The target was a bacterial HigA family addiction module antitoxin, or possibly one domain of it: MKKLMNVHPGEILSDVIEELGISTYRLAKETHIPASNLYDIIAGKRGITADISVRLGRFFEQSDQFWLNIQNSYEFRK

The starting binder was a nanobody, numbered here sequentially along its chain: QVQLVESGGGPVEAGGSLRLSCAASGRTSGIVLFAWFRQAPGKEREFLSVLTWRSGRTSIADSVKGRFTMSRDPAKITVYLQMNGLKPEDTAVYYCAALAPIRDPGGRFLRADADWGQGTQVTVSS

This is the structural model for those sequences.
């Protein structure tokens, strides 16, 4: 029943940066996203906005909407 | 740098099921995630699902939740998209993508690149 729930996009982001071997602090510096916002996203306390999605996409050379698509799937669940 | 080969597409009747596969080869040790997308004629590419490789965590787009599931076989470095209850609106080319780092000779992270498969056609007839 609950096993099909999407995970918070911060869990996906955390998995990605851990496996890439980059710190949250370095990600903040490179993307110009405030570090507190990234820590809150990874902790599941903050969602990914369109602006944050664009900045993450440029750093990871992903589409501007990749991370936003993940966030939207989560938010639709409430 | 990573080669992705999708398979399992084809024609299927509405209400039917298909299982797509995406097998990775080449420089696979750095892959951090796989994702499935689809693109119907005249439409933008649509995100369907993502799986982070080491953890196995997945996220499925709401448009296909309850019908599509994503899974993996770590031994074969392969991900799957199980598609049930197919509808004519699911007709599209389905693409697999993998994200992996690009590093300098000293191992320093430079950027992450996506590699894409060639796509596999799914055609759902009514």
């Amino acid at each position: 029943m609950k096993k099909l729930m999407n995970v918070h996009p911060g869990e996906i982001l955390s998995d990605v940066i851990e496996e890439l071997g980059i710190s949250t602090y370095r990600l903040a510096k490179e993307t110009h996203i405030p570090a507190s916002n990234l820590y809150d996203i990874i902790a599941g306390k903050r969602g990914i906005t369109a602006d944050i999605s664009v900045r993450l996409g440029r750093f990871f050379e992903q589409s501007d909407q990749f991370w936003l698509n993940i966030q939207n799937s989560y938010e639709f669940r409430k | 740098q990573v080669q992705l080969v999708e398979s399992g597409g084809g024609p299927v009747e509405a209400g039917g099921s298909l299982r797509l596969s995406c097998a990775a080869s080449g420089r696979t040790s750095g892959i951090v995630l796989f994702a499935w997308f689809r693109q119907a004629p005249g439409k933008e590419r649509e995100f369907l699902s993502v799986l982070t490789w080491r953890s196995g965590r997945t996220s499925i787009a709401d448009s296909v939740k309850g019908r599509f599931t994503m899974s993996r076989d770590p031994a074969k470095i392969t991900v799957y998209l199980q598609m049930n209850g197919l509808k004519p609106e699911d007709t599209a080319v389905y693409y697999c993508a993998a994200l992996a780092p690009i590093r300098d000779p000293g191992g320093r992270f430079l950027r992450a690149d996506a590699d894409w498969g060639q796509g596999t056609q799914v055609t759902v007839s009514s």

All the structures and outcomes that follow were predicted by computer, and none was tested in the laboratory.

The first mutant combined R57N and A112R. In the binder's CDR2, Arg57 had formed salt bridges with the target's Glu11 and Asp15, while Ala112 in CDR3 lay against Phe60. Predicted binding was essentially unchanged, so the starting design remained the current lead. Asn57 hydrogen-bonded to Asp15, and Arg112 reached Glu61 and the Phe59 backbone. Charge pairing gained at one site may have offset that lost at the other.

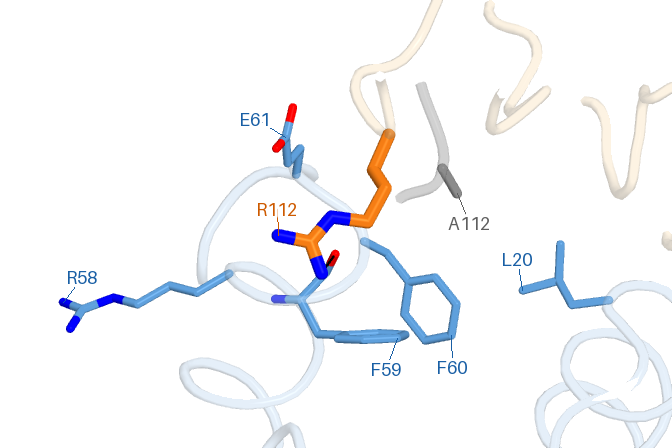
A112R is shown beside target Phe59, Phe60 and Glu61, with the old side chain gray, the new one orange and target residues blue. Throughout, dashed lines are the polar contacts of just the one model drawn; some don't hold up in repeat predictions, and the text doesn't count them.

Next came L33E, in CDR1, where the leucine had rested against the target's Phe66. This was a far poorer predicted binder, and it could not be placed reliably on the target. A carboxylate probably paid heavily for giving up water beside an aromatic ring.

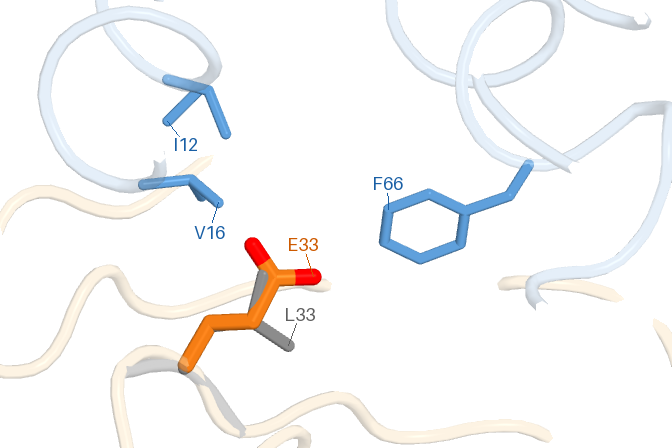
L33E is overlaid on the earlier pose, near target Ile12, Val16 and Phe66.

R103I replaced a CDR3 arginine that hydrogen-bonded to the backbone of the target's Leu20. The mutation was computed to be unfavorable. Isoleucine's side chain cannot donate such a bond, but the binding pose was too uncertain to establish that as the cause.

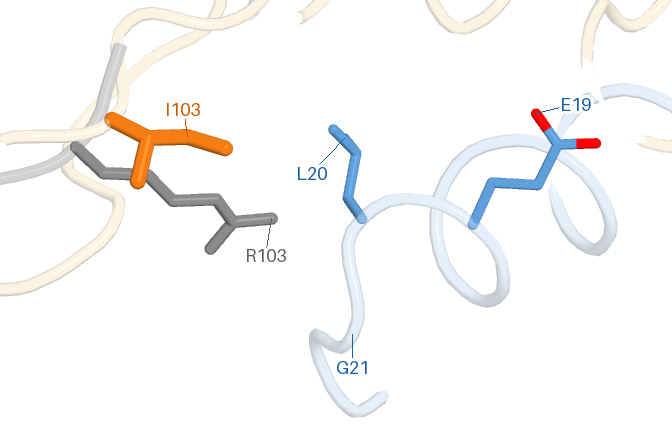
R103I is shown with target Glu19, Leu20 and Gly21.

R54F and F109W were then tried together. Arg54 in CDR2 had leaned on the target's Glu19, and Phe109 in CDR3 had covered Leu20, Ile22 and Phe59, its backbone bonding to Arg26. The pair was inferior by the score and gave no dependable pose. Either an aromatic ring beside the acid or extra bulk at 109 could have been responsible.

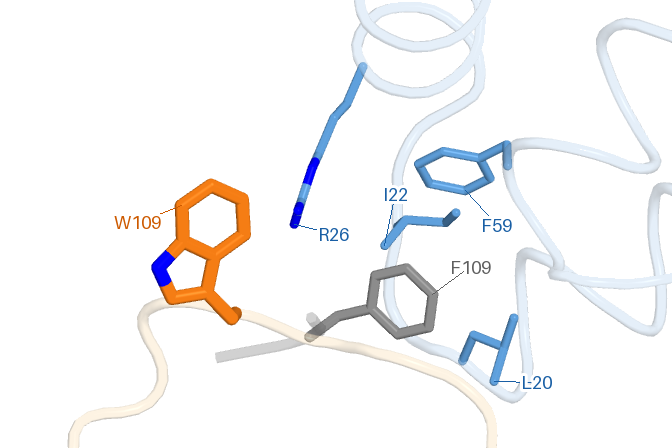
F109W is superimposed on the earlier pose, with target Leu20, Ile22, Arg26 and Phe59.

T58V and S59F altered neighboring CDR2 residues. Thr58 had only grazed the target's Val7, and Ser59 had brushed Asn6, Ile70 and Ser73. The modelled interface was about as good as before, and neither mutation was kept. Phe59 of the binder settled against Ile70 and Ser73, but Val58 made no lasting contact and binder Leu33 lost touch with Phe66, perhaps cancelling the gain.

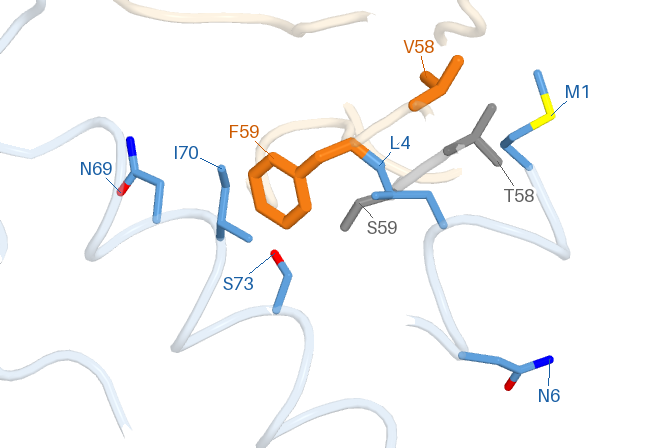
S59F and T58V are shown with target residues including Asn6, Ile70 and Ser73.

Another mutant paired R103I with F109V, changing both the arginine bonded to the target's Leu20 backbone and the ring over Leu20, Ile22 and Phe59. Predicted binding was weaker, and the pose was again uncertain. Since R103I had been unfavorable alone, this said little about valine at 109.

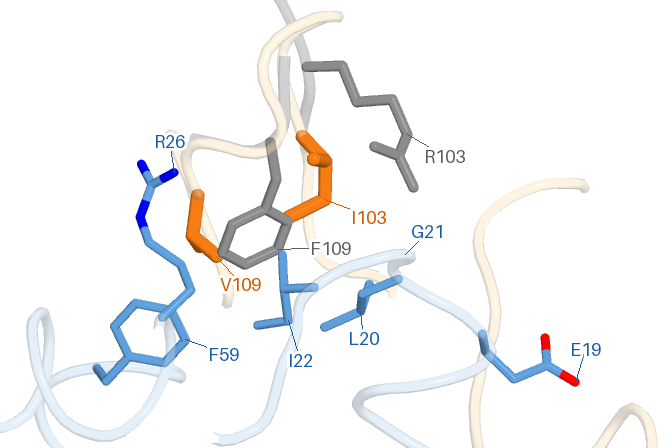
F109V and R103I are shown around target Leu20, Ile22, Arg26 and Phe59.

V32R put a long, charged side chain in CDR1, where valine had nestled against the target's Glu19 and Leu20. The result was a poorer predicted binder with no well-defined placement. Pairing with Glu19 might look attractive, but there may have been too little room for arginine.

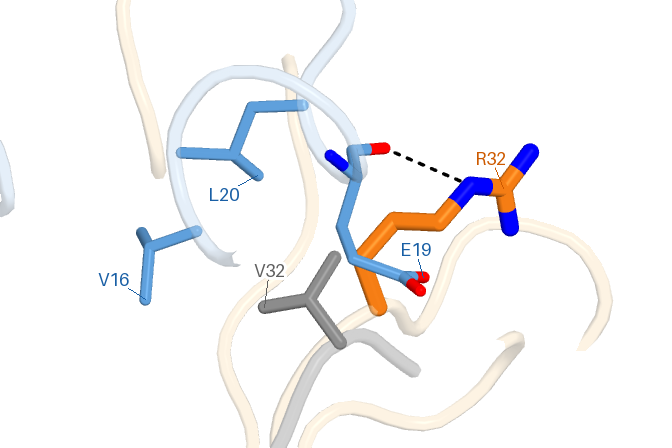
V32R is shown with target Val16, Glu19 and Leu20.

R54K and F109T revisited the arginine on the target's Glu19 and the phenylalanine over Leu20, Ile22 and Phe59. The modelled interface improved, and this mutant became the current lead. Lys54 stayed against Glu19 and added a hydrogen bond involving the backbone. Thr109 kept the contacts with Ile22 and Arg26 and hydrogen-bonded to the Leu20 backbone. A small hydroxyl-bearing residue may suit that exposed backbone, although this comparison could not separate the mutations.

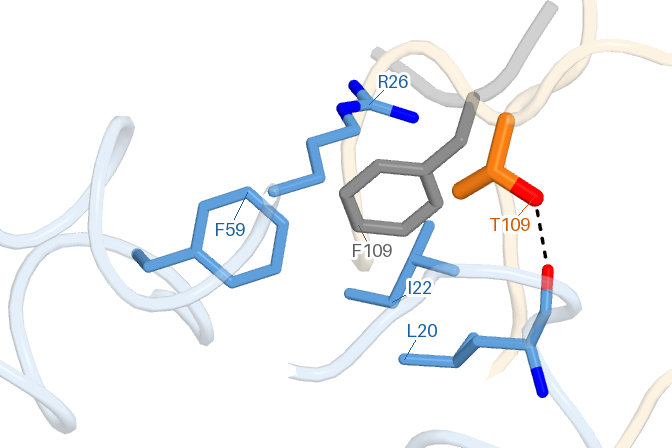
F109T is shown with target Leu20, Ile22, Arg26 and Phe59.

On that background, L110D changed a CDR3 leucine that only skimmed the target's Arg26. It was computed to be unfavorable. Asp110 formed no salt bridge or other persistent contact, and neighboring Thr109 lost its hold on Ile22 and Arg26. The aspartate may have unsettled this stretch of the loop.

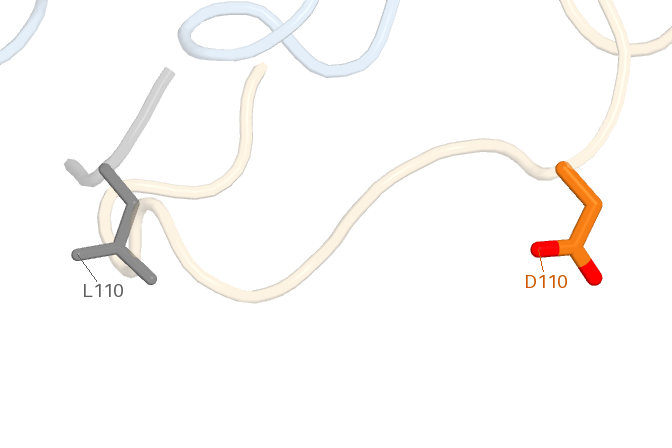
L110D is shown with the old binder laid onto the new pose and no target residue near enough to draw.

D113E lengthened a CDR3 acid that sat close to the target's similarly charged Glu61. Predicted binding hardly moved, and the aspartate stayed. Glu113 only just reached Glu61, but it kept the negative charge and found no new partner.

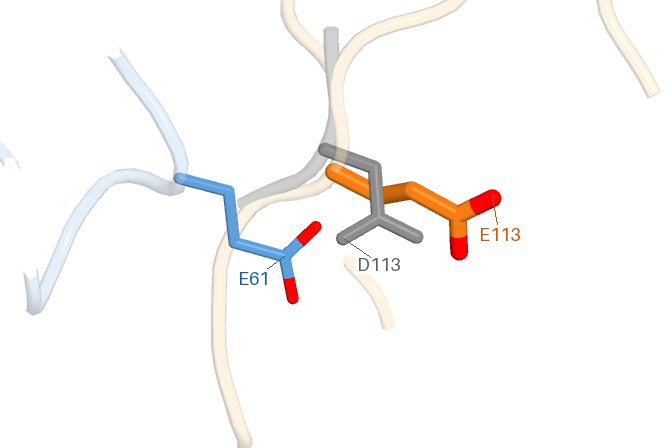
D113E is shown with target Glu61.

R57K and R108Y came as a pair. Arg57 had bridged to the target's Glu11 and Asp15, and Arg108 in CDR3 had sat near another positive charge, the target's Arg26. The mutant was level with the current lead by the score and was set aside. Lys57 preserved the salt bridges, while Tyr108 lay against Arg26 and hydrogen-bonded to it. The contacts did not explain why this seemingly friendlier arrangement brought no gain.

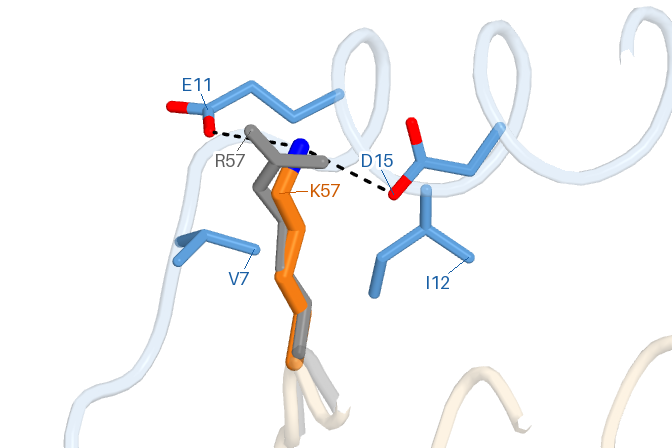
R57K is shown with target Val7, Glu11, Ile12 and Asp15.

Then came D113Q with A114Q in CDR3. Asp113 had been near the target's Glu61, and Ala114 had made only glancing contact with Glu61 and Gln62. Predicted binding was much stronger, and both glutamines passed into the current lead. Gln113 merely brushed Glu61, Gln114 hydrogen-bonded to Gln62, and framework Lys65 came against the target's Arg77. Removing a repulsive charge and adding a polar bond could both have helped, but neither mutation was tested alone.

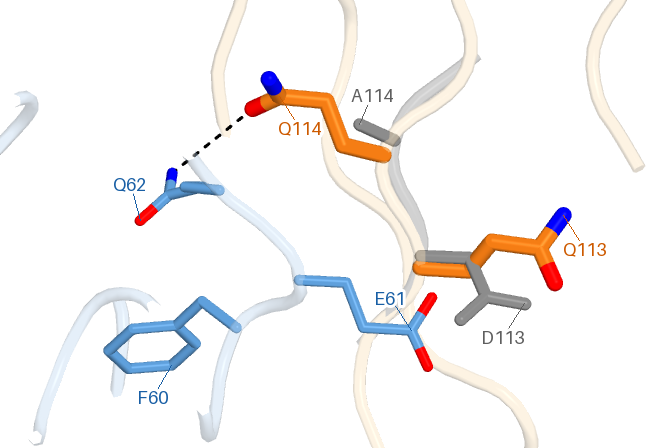
A114Q and D113Q are shown with target Phe60, Glu61 and Gln62.

V32H and T109L changed the valine against the target's Glu19 and Leu20 and the threonine bonded to the Leu20 backbone. The modelled interface deteriorated sharply. His32 did hydrogen-bond to Glu19, and Leu109 touched Leu20 and Ile22, but the threonine's side-chain bond was gone, as was a backbone bond from binder Leu110 to Arg26. Crowding at 32, the missing hydroxyl at 109, or both may have outweighed the new contacts.

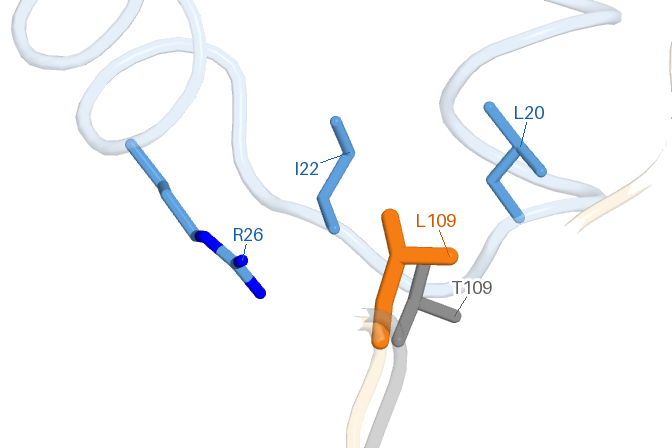
T109L is shown with target Leu20, Ile22 and Arg26.

T52V exchanged a hydroxyl for a methyl group in CDR2, where Thr52 had touched the target's Ile12 and hydrogen-bonded to Asp15. This was a poorer predicted binder. Valine still touched both residues but could not make the bond, and binder Ser55 lost its own bond to Asp15. With the shape nearly unchanged, the likely cost was a weakened polar network around that carboxylate.

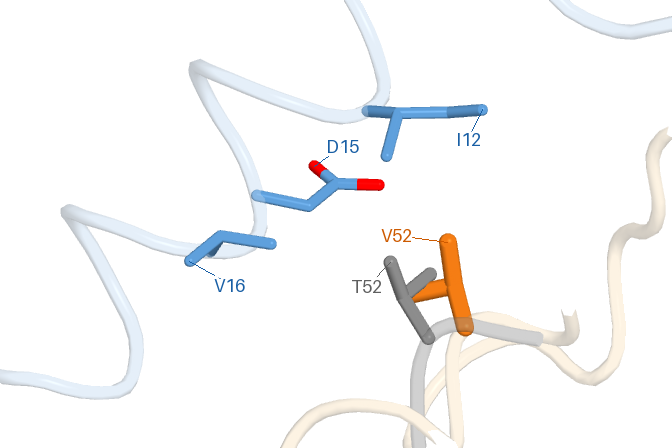
T52V is shown with target Ile12, Asp15 and Val16.

K54R restored the original residue where lysine had been resting on, and hydrogen-bonding to, the target's Glu19. It made no appreciable difference to predicted binding, so lysine was retained. Arginine made the same contacts. That suggested the earlier gain from R54K with F109T had come mainly from the threonine.

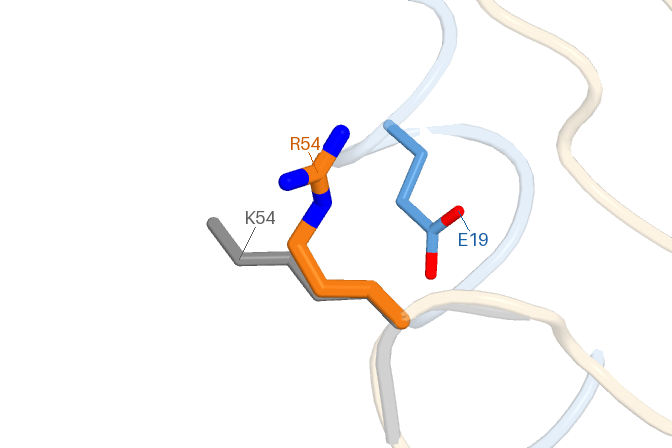
K54R is shown with target Glu19.

L33R was combined with T58S. Leu33 had lain against the target's Phe66, while Thr58 had lightly touched Asn6 and Val7. The combination was computed to be unfavorable. Arg33 contacted Val16 instead of Phe66, Ser58 remained peripheral, and binder Leu99 and Lys65 lost contact with Phe60 and Arg77, respectively. Given the L33E result, a charge in this hydrophobic patch was the likelier culprit, though it was not isolated.

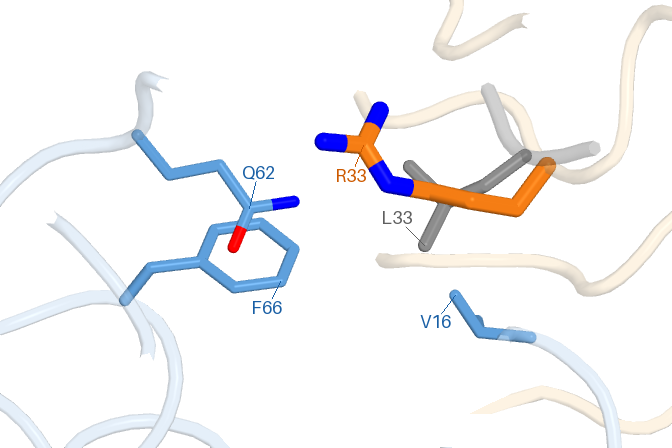
L33R is shown with target Val16, Gln62 and Phe66.

L99H replaced a CDR3 leucine that sat against the target's Phe60. Predicted binding weakened. His99 touched Phe60 and Gln62 and hydrogen-bonded to the Phe60 backbone, while contacts shifted in CDR2. The new bond may not have repaid the cost of burying a polar ring beside a phenylalanine.

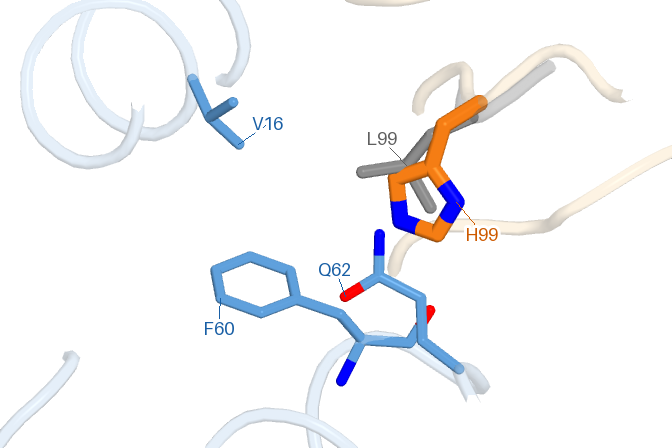
L99H is shown with target Val16, Phe60 and Gln62.

R108K shortened the basic side chain near the target's Arg26. The mutation was computed to be roughly neutral and was not adopted. Lys108 had only slight contact with Arg26. Together with the tyrosine mutant, this suggested that the nearby like charges cost little.

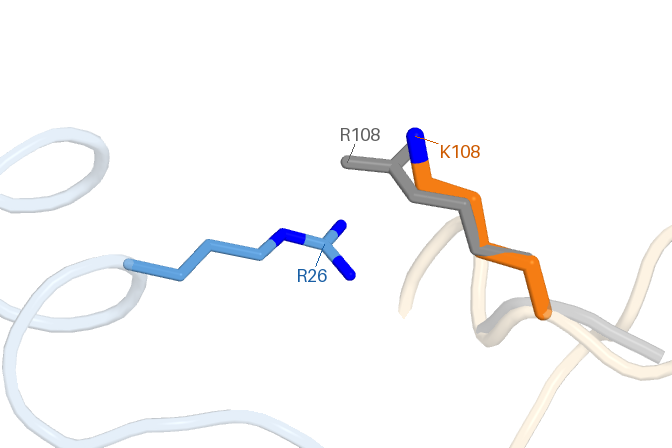
R108K is shown with target Arg26.

V32A trimmed the CDR1 valine lying against the target's Glu19 and Leu20. The mutant was superior by the score and became the current lead. Ala32 kept those contacts and also reached Val16, as did binder Leu33, while Lys54 shifted from Glu19 toward Asp15 and Glu18. The smaller residue probably let CDR1 sit closer to the helix, consistent with the results for arginine and histidine. Arg103 lost its bond to Leu20, so that bond was apparently dispensable here.

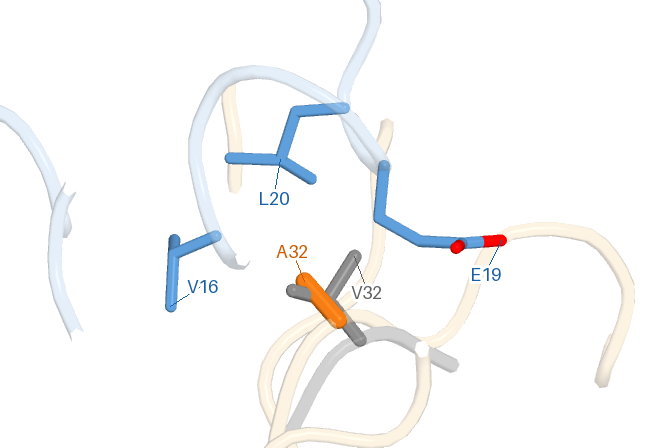
V32A is shown with target Val16, Glu19 and Leu20.

That mutant was the best design overall. It carried V32A, R54K, F109T, D113Q and A114Q, and it was a far better predicted binder than the starting nanobody, with a confidently modelled interface.

Its sequence was: QVQLVESGGGPVEAGGSLRLSCAASGRTSGIALFAWFRQAPGKEREFLSVLTWKSGRTSIADSVKGRFTMSRDPAKITVYLQMNGLKPEDTAVYYCAALAPIRDPGGRTLRAQQDWGQGTQVTVSS

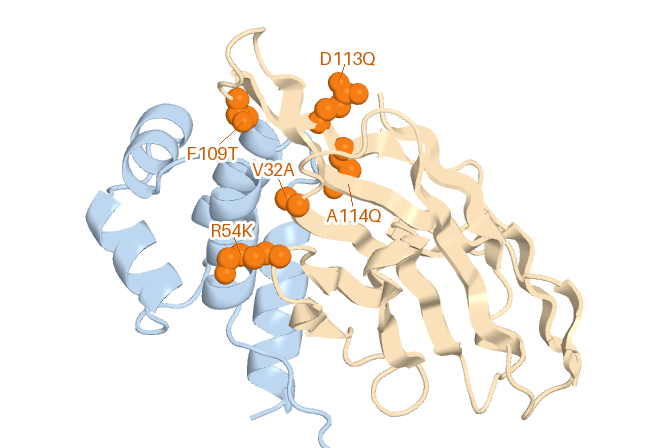
The whole final complex is shown with the target pale blue, the binder pale orange and the side chains that differ from the start as orange spheres.

So what did this target want? The predictions favored nonpolar side chains over its hydrophobic helical surface. Binder Leu33 and framework Phe37 and Phe47 met Phe66, Phe47 and Val50 met Ile70, and Leu99 met Phe60, although of these only positions 33 and 99 were varied. Against Val16, Glu19 and Leu20, position 32 did best as a small alanine.

Around the target's acidic Glu11 and Asp15, the models favored hydrogen-bond donors, above all the Thr52 hydroxyl, accompanied by Ser55 and a basic residue at 57. Lysine and arginine served equally at 54. In CDR3, they favored threonine at 109, bonding to the Leu20 backbone, and the glutamine pair at 113 and 114 beside Glu61 and Gln62.

The predictions argued against charge at 33, bulk at 32, valine at 52, histidine at 99, isoleucine at 103 and aspartate at 110. They also warned against prizing every new hydrogen bond, since several appeared in mutants that fared no better, or worse. What they favored was a close hydrophobic fit, with polar groups placed where the target offered them a partner.